User: What is the target, and where does the binder sit on it?

Model: It is the UPF0235 protein E3J82_03340 from a Thorarchaeota archaeon. The binder, a nanobody, is modelled against a group of strands and their neighbouring loops. All structures and rankings here are computed predictions about the interface, and none has been confirmed by experiment.

User: These are the sequences, each numbered sequentially, without an antibody numbering scheme.

Target: MCPTYMSKMVVEDTADGVLLRVVVKPKSRTRTFIAEIGVESVNLNLRAPAREGKANAELLKRVAKLLKLSTADVVLVSGSKSRDKTLLIRGVMADRVLGALQAVKNNK

Starting nanobody: DVQLQASGGGSVQAGGSLRLSCVASQNITDNQMSGWYRQVPGSQRERVALIVGDYILYAGSVEGRFTISRDNAKNSIYLQMNNLKPEDSAVYYCRARFGRYYWGQGTQVTVSS

A model of the two together, with the target as the first chain:
Amino acid sequence: MCPTYMSKMVVEDTADGVLLRVVVKPKSRTRTFIAEIGVESVNLNLRAPAREGKANAELLKRVAKLLKLSTADVVLVSGSKSRDKTLLIRGVMADRVLGALQAVKNNK
Amino acid sequence: DVQLQASGGGSVQAGGSLRLSCVASQNITDNQMSGWYRQVPGSQRERVALIVGDYILYAGSVEGRFTISRDNAKNSIYLQMNNLKPEDSAVYYCRARFGRYYWGQGTQVTVSS
Repeated sequence: MCPTYMSKMVVEDTADGVLLRVVVKPKSRTRTFIAEIGVESVNLNLRAPAREGKANAELLKRVAKLLKLSTADVVLVSGSKSRDKTLLIRGVMADRVLGALQAVKNNK
Repeated sequence: DVQLQASGGGSVQAGGSLRLSCVASQNITDNQMSGWYRQVPGSQRERVALIVGDYILYAGSVEGRFTISRDNAKNSIYLQMNNLKPEDSAVYYCRARFGRYYWGQGTQVTVSS
């Protein structure tokens, strides 16, 4: 029976940075950026439409701003045409990413 | 739910090669973060290789010797292990994310000097 401790991973530390799993809702009218911090992904509301590039650009910019990083430090590594996306966030550890997400969600 | 079936382990002399395979019961796409992990008795499971989209990461101890790959048509991920060393001996597990993470059963790799 394999351990399931890692099945609860919205973030994962790597040698290159933190992998973050997100599910986006484009064209959202809500002000709330972080809809939910789940076991398997962070659900995010974006204002931009799901047209190629626009929602992705907003996603990278808002995640970078939330973490006080340059947009160049937030890389979309998969899911460019999917609502289910994986980001690589350079220069931080998983604990900081989770803490920042939780702090922002709690202030809304 | 999702089942992962790992295979390809065995015994080999140092310097030899093995190829591990992991077949998923659901379609694997570039969006399914997948990887290989290994564990020796008494230690925590450690990441050996990870693939998601075009992003690939290896543990420093295996870089240049191991290659992870994905074949979406066969719902499979692979680990080609070349120039094997005794310290590579472990139980190897595949892992893939389909909403949550799923683990395959282990396959034993034993490398003798």

What happens on changing the binder's CDR2 residue Val52 to Leu? The valine only grazes target Val77, Ser78 and Thr86.

Model: The design ranks far worse, and no reliable complex is predicted. Light contact need not mean spare room: the longer leucine may fit poorly against these strands.

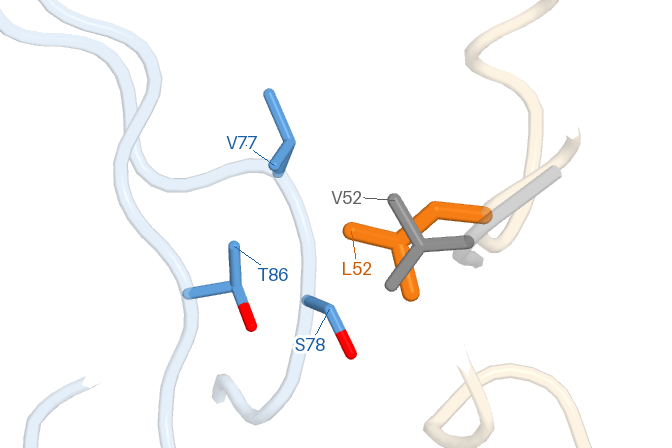
Val52 to Leu near target Val77, Ser78 and Thr86, with the old side chain gray, the new one orange and target residues blue. Here and below, any dashes link polar atoms that lie close in one sampled model; the discussion ignores those that don't recur across predictions.

User: And Val52 to Tyr, beside the same three target residues?

Model: This also ranks far worse, with the binder's placement uncertain. Two larger side chains now point the same way, suggesting limited space.

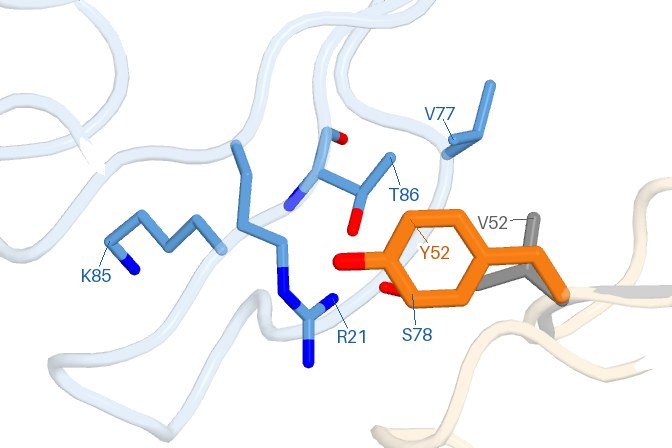
Val52 to Tyr, laid onto the earlier design's pose, near target Val77, Ser78 and Thr86.

User: Binder Tyr55, also in CDR2, hydrogen-bonds to target Asp16 and rests against Asp16, Leu19, Val77 and Leu88. What about Tyr55 to Val?

Model: It ranks far worse and yields no dependable pose. Valine is probably too short to cover that largely hydrophobic patch, and it has no hydroxyl for Asp16.

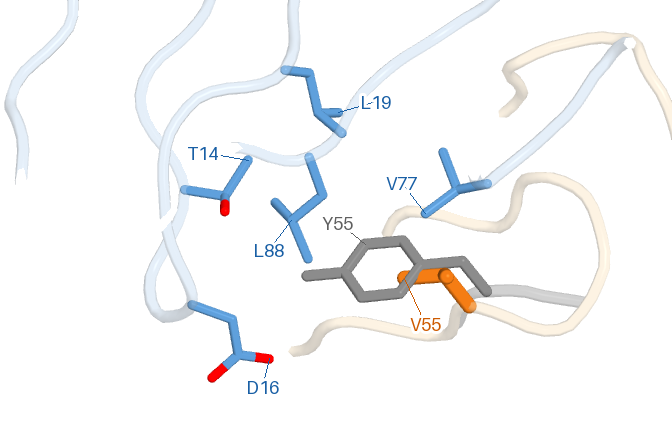
Tyr55 to Val among target Asp16, Leu19, Val77 and Leu88.

User: In the binder's CDR1, Ser34 has no consistent contact with the target. How does Ser34 to Asp fare?

Model: It ranks better and becomes the best design so far. Asp34 forms a salt bridge with target Arg21. That arginine lies close to binder Arg97 and now Arg95, so a negative charge plausibly eases a crowd of positive ones. Binder Arg97 also gains a salt bridge with target Asp84, and binder Val52 settles against Thr86.

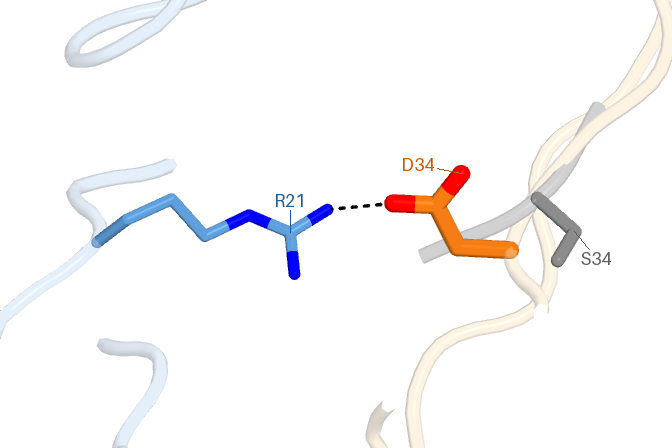
Ser34 to Asp beside target Arg21.

User: With Asp34 kept, binder Tyr55 hydrogen-bonds to target Thr14 as well as Asp16. What does Tyr55 to Phe do?

Model: The ranking is about the same, so tyrosine stays. Phenylalanine loses both hydrogen bonds but still lies against target Asp16, Leu19 and Leu88. In this setting the ring seems to do most of the work.

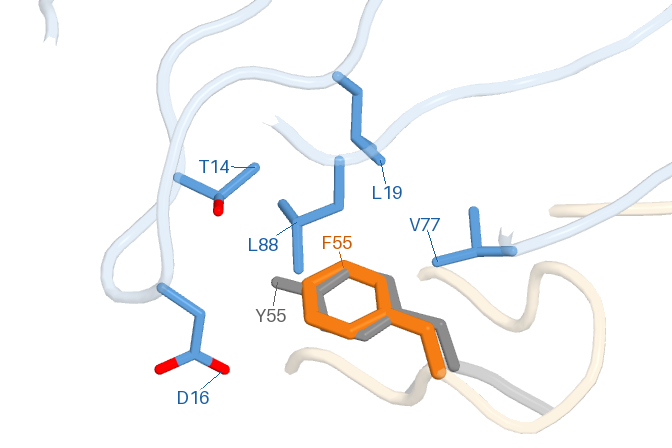
Tyr55 to Phe near target Thr14, Asp16, Leu19 and Leu88.

User: Binder Arg97, in CDR3, leans on target Arg21 despite their like charges, hydrogen-bonds to the Glu40 backbone and pairs with Asp84. What about Arg97 to Leu?

Model: That design ranks far worse, without a trustworthy pose. Leucine removes the repulsion, but it may lack the reach to span this surface, and its side chain cannot form hydrogen bonds.

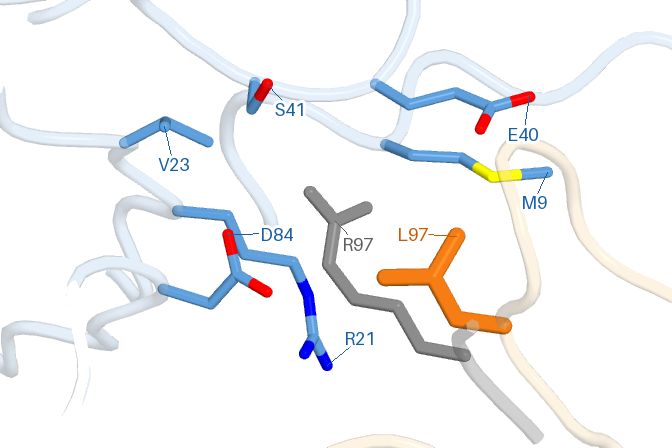
Arg97 to Leu near target Arg21, Glu40 and Asp84.

User: What about Asn31 to Asp together with Asp34 to Thr? Binder Asn31, in CDR1, hydrogen-bonds to target Ser78, Thr86 and the Asp84 backbone, while Asp34 pairs with Arg21.

Model: The pair ranks far worse, and the prediction settles on no clear complex. Threonine cannot make the salt bridge, and Asp31 would bring a negative charge near target Asp84. Either replacement could be responsible.

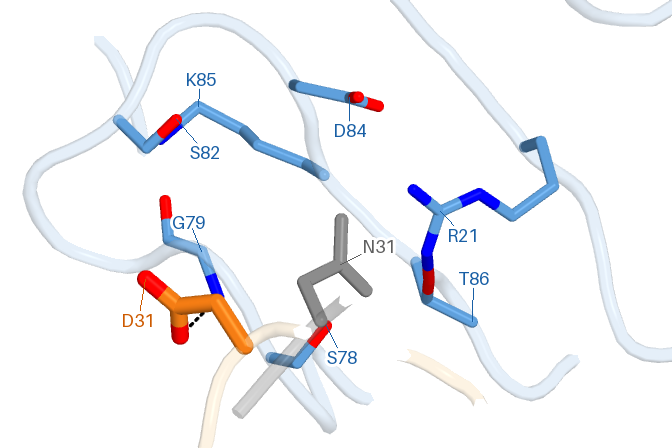
Asn31 to Asp near target Ser78, Asp84 and Thr86.

User: And Asp34 to Ala with Arg97 to Gln? Both original residues contact target Arg21, and Arg97 also reaches Glu40 and Asp84.

Model: This ranks worse. Ala34 makes no lasting contact, while Gln97 rests on Arg21, hydrogen-bonds to it and keeps the bond to the Glu40 backbone. The salt bridges to Arg21 and Asp84 both disappear, which may explain the drop, though the two replacements' effects cannot be separated.

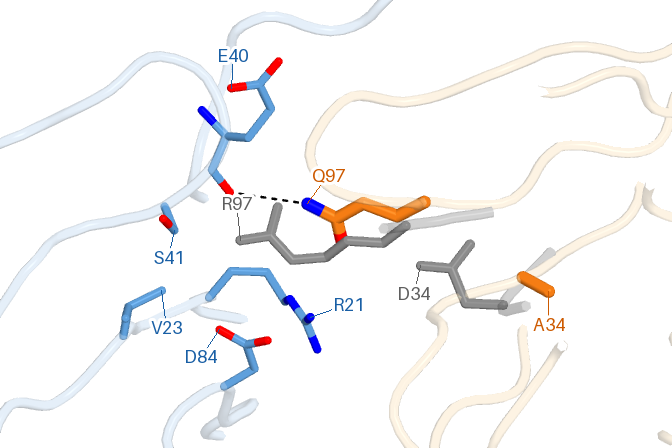
Arg97 to Gln and Asp34 to Ala near target Arg21, Glu40 and Asp84.

User: What if the only change is Asp34 to Gln, at the residue paired with target Arg21?

Model: It ranks far worse, with no convincing placement. Lost charge is unlikely to be the whole reason, since neutral serine and alanine both allow a pose. Glutamine's extra length may also be hard to accommodate.

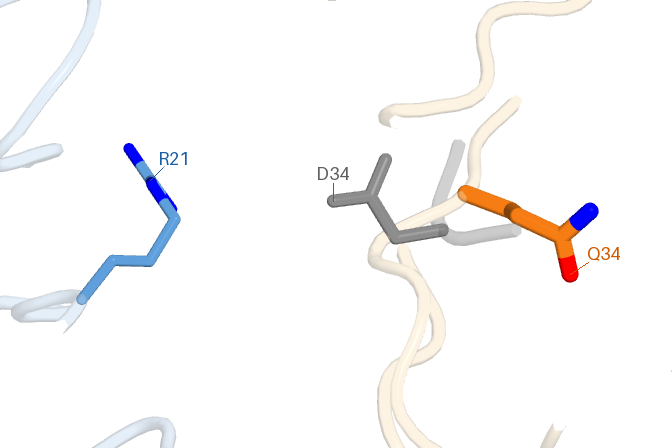
Asp34 to Gln beside target Arg21.

User: Binder Arg95, in CDR3, forms a salt bridge with target Glu12 and sits near the like-charged Arg21. How about Arg95 to His?

Model: Histidine ranks far worse and leaves the pose unresolved. Shorter and mostly uncharged, it probably cannot maintain the pairing with Glu12, which appears to outweigh any repulsion from Arg21.

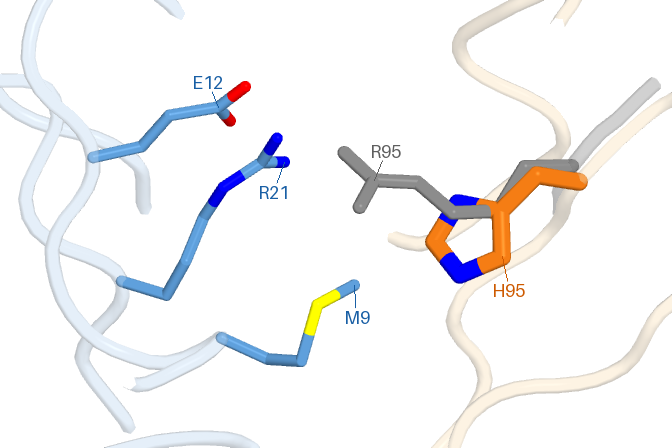
Arg95 to His near target Glu12 and Arg21.

User: What about Phe98 to Arg plus Tyr101 to Phe, both in CDR3? Phe98 has no regular target contact. Tyr101 lies against target Met9 and Glu40, with hydrogen bonds to the Met9 backbone, Arg21 and, through its own backbone, Glu40.

Model: Together they rank better, making this the best design so far. Phe101 rests against Met9, Arg21 and Glu40 and keeps its backbone bond, while Arg98 just brushes target Asp84. Binder Gly99 gains a backbone hydrogen bond to Asp84 as Arg97 loses its salt bridge there, and binder Arg100 meets Glu40. The loop may sit more comfortably, but neither replacement can be credited alone.

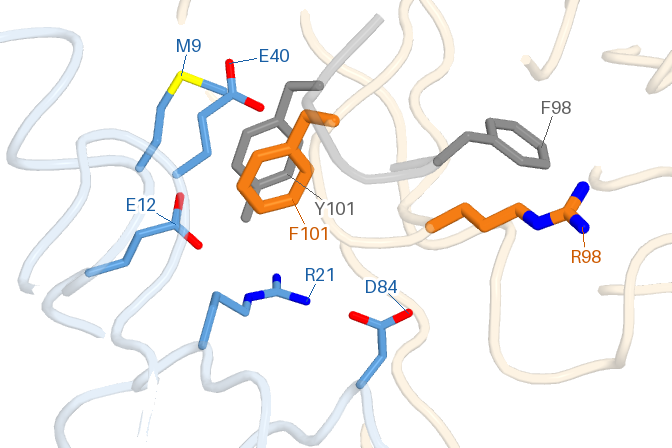
Tyr101 to Phe and Phe98 to Arg near target Met9, Arg21, Glu40 and Asp84.

User: With those two carried forward, how does Tyr55 to Phe fare? The tyrosine still bonds to target Thr14 and Asp16 and covers Leu19, Val77 and Leu88.

Model: This time it ranks worse. The ring touches Asp16, Val77 and Leu88, but both hydrogen bonds and the Leu19 contact go, as does binder Arg97's bond to the Glu40 backbone. The hydroxyl's value seems to depend on the rest of the interface.

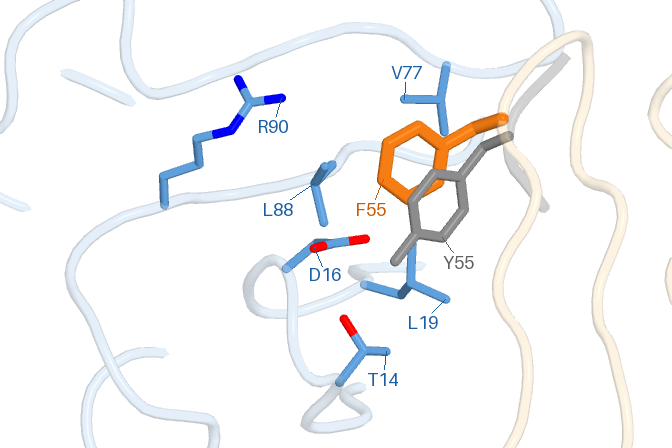
Tyr55 to Phe among target Asp16, Leu19, Val77 and Leu88.

User: And Tyr55 to Arg, at that same patch beside target Asp16?

Model: Arginine ranks worse. It forms a salt bridge with Asp16 and touches Val77, but gives up Leu19 and Leu88 and approaches the positive target Arg90. Binder Asp34 also loses its bridge to Arg21. A new charge pair apparently does not make up for these losses.

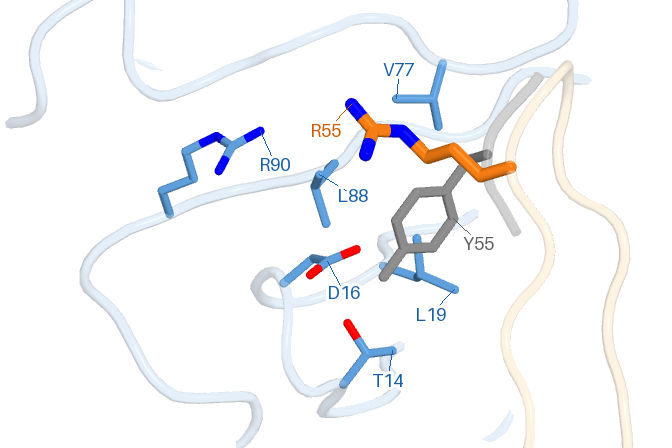
Tyr55 to Arg near target Asp16, Val77 and Arg90.

User: What about Val52 to Ser with Phe101 to Tyr? Binder Val52 sits against target Thr86, and Phe101 against Met9, Arg21 and Glu40.

Model: The combination ranks far worse, and no firm pose emerges. Earlier designs dock with Tyr101, so suspicion falls on the small, polar serine losing valine's contact with Thr86, though this design does not isolate it.

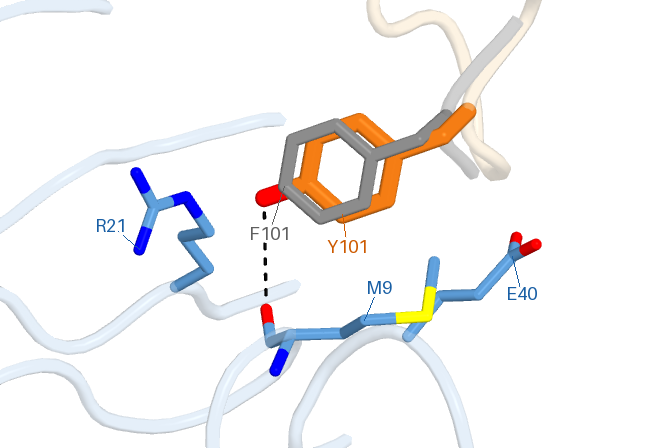
Phe101 to Tyr near target Met9, Arg21 and Glu40.

User: In CDR2, binder Leu50 lightly touches target Glu12 and Leu19, and Leu57 rests on Thr14. What do Leu50 to Trp and Leu57 to Met do together?

Model: They rank far worse. Trp50 lies against Glu12, Thr14 and Leu19, and Met57 against Thr14 and Ala15, while binder Gly99 loses its bond to Asp84. The contacts do not readily explain so large a drop, and more touching evidently need not mean a better fit.

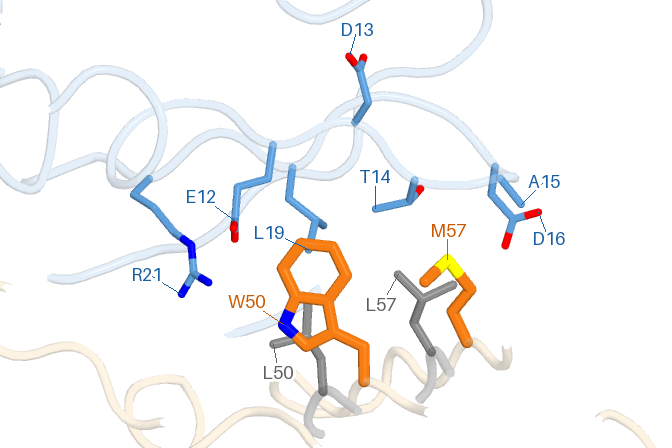
Leu57 to Met and Leu50 to Trp near target Glu12, Thr14, Ala15 and Leu19.

User: And Val52 to Ser with Arg97 to Asp? The valine contacts target Thr86, and the arginine contacts Arg21 and the Glu40 backbone.

Model: Here the design ranks far worse, with no credible complex. Aspartate could in principle pair with Arg21, but it is short and would sit near the target's acidic Glu40 and Asp84. Ser52 may equally be the cause.

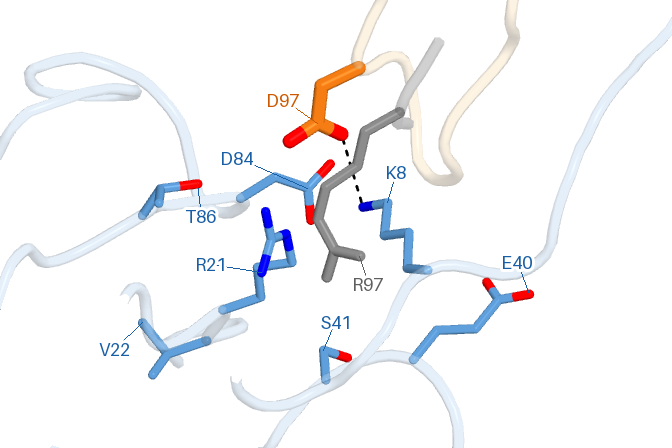
Arg97 to Asp near target Arg21, Glu40 and Asp84.

User: What about Gly99 to Tyr with Phe101 to Tyr? Binder Gly99 bonds through its backbone to target Asp84, and Phe101 touches Met9, Arg21 and Glu40.

Model: The ranking is essentially unchanged, so neither replacement is kept. The pose shifts: Tyr99's backbone bonds to Glu40, Tyr101 retains only Met9, and binder Arg97 picks up Met9 too. The loop seems to trade one set of contacts for a comparable one.

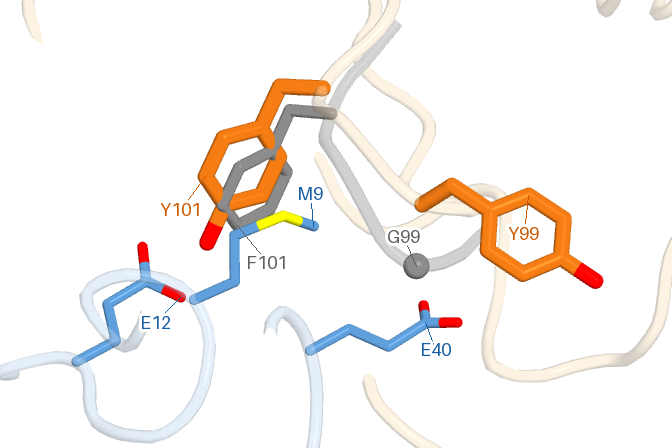
Phe101 to Tyr and Gly99 to Tyr near target Met9 and Glu40, with the old binder laid onto the new pose.

User: How does Arg97 to Trp fare? The arginine still lies against target Arg21 and bonds to the Glu40 backbone.

Model: It ranks far better and becomes the best design so far. Trp97 keeps the Glu40 backbone bond and spreads across target Arg21, Val22, Val23, Ser41, Asp84 and Lys85, although binder Gly99 loses its bond to Asp84. Like leucine, tryptophan removes the repulsion, but its broad ring system probably fills the space far more fully and offers a favorable face to Arg21.

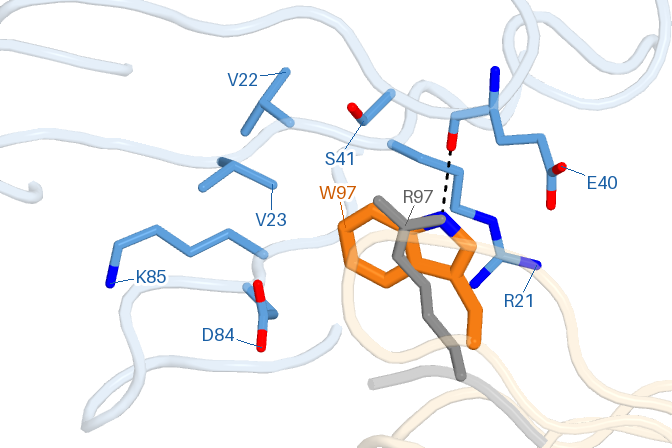
Arg97 to Trp among target Arg21, Val22, Val23, Glu40, Ser41, Asp84 and Lys85.

User: Which design is best overall?

Model: That one, carrying Ser34 to Asp, Arg97 to Trp, Phe98 to Arg and Tyr101 to Phe. It ranks far better than the start, and its interface is predicted with confidence.

Final nanobody: DVQLQASGGGSVQAGGSLRLSCVASQNITDNQMDGWYRQVPGSQRERVALIVGDYILYAGSVEGRFTISRDNAKNSIYLQMNNLKPEDSAVYYCRAWRGRFYWGQGTQVTVSS

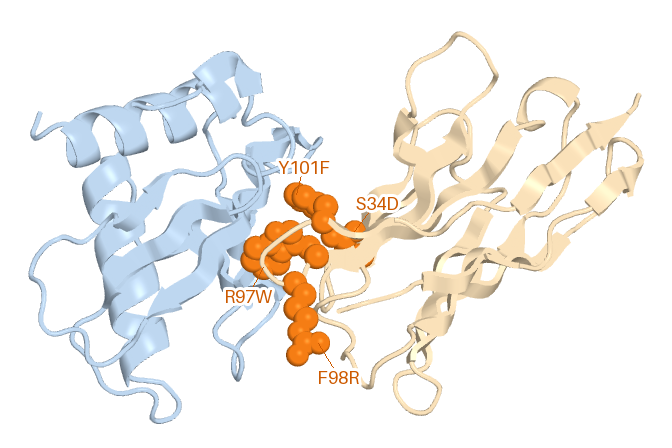
The whole final complex, with the target pale blue, the binder pale orange and side chains that differ from the start as orange spheres.

User: So what does this target want from a binder?

Model: The predictions favor surrounding target Arg21 with a short acid at binder position 34 and a broad tryptophan at 97. Phe101 joins them, though its benefit appears only alongside Arg98. Target Glu12 suits a long positive side chain at 95, with framework Arg47 and Tyr37 also contacting it. Tyrosine at 55 covers Leu19, Val77 and Leu88 while bonding to Thr14 and Asp16, and compact valine suits 52.

The predictions disfavor larger residues at 52, valine or arginine at 55, glutamine at 34, histidine at 95 and leucine at 97. Ser52, Asp31, Asp97 and added bulk at 50 and 57 also call for caution, although they appear only in paired replacements.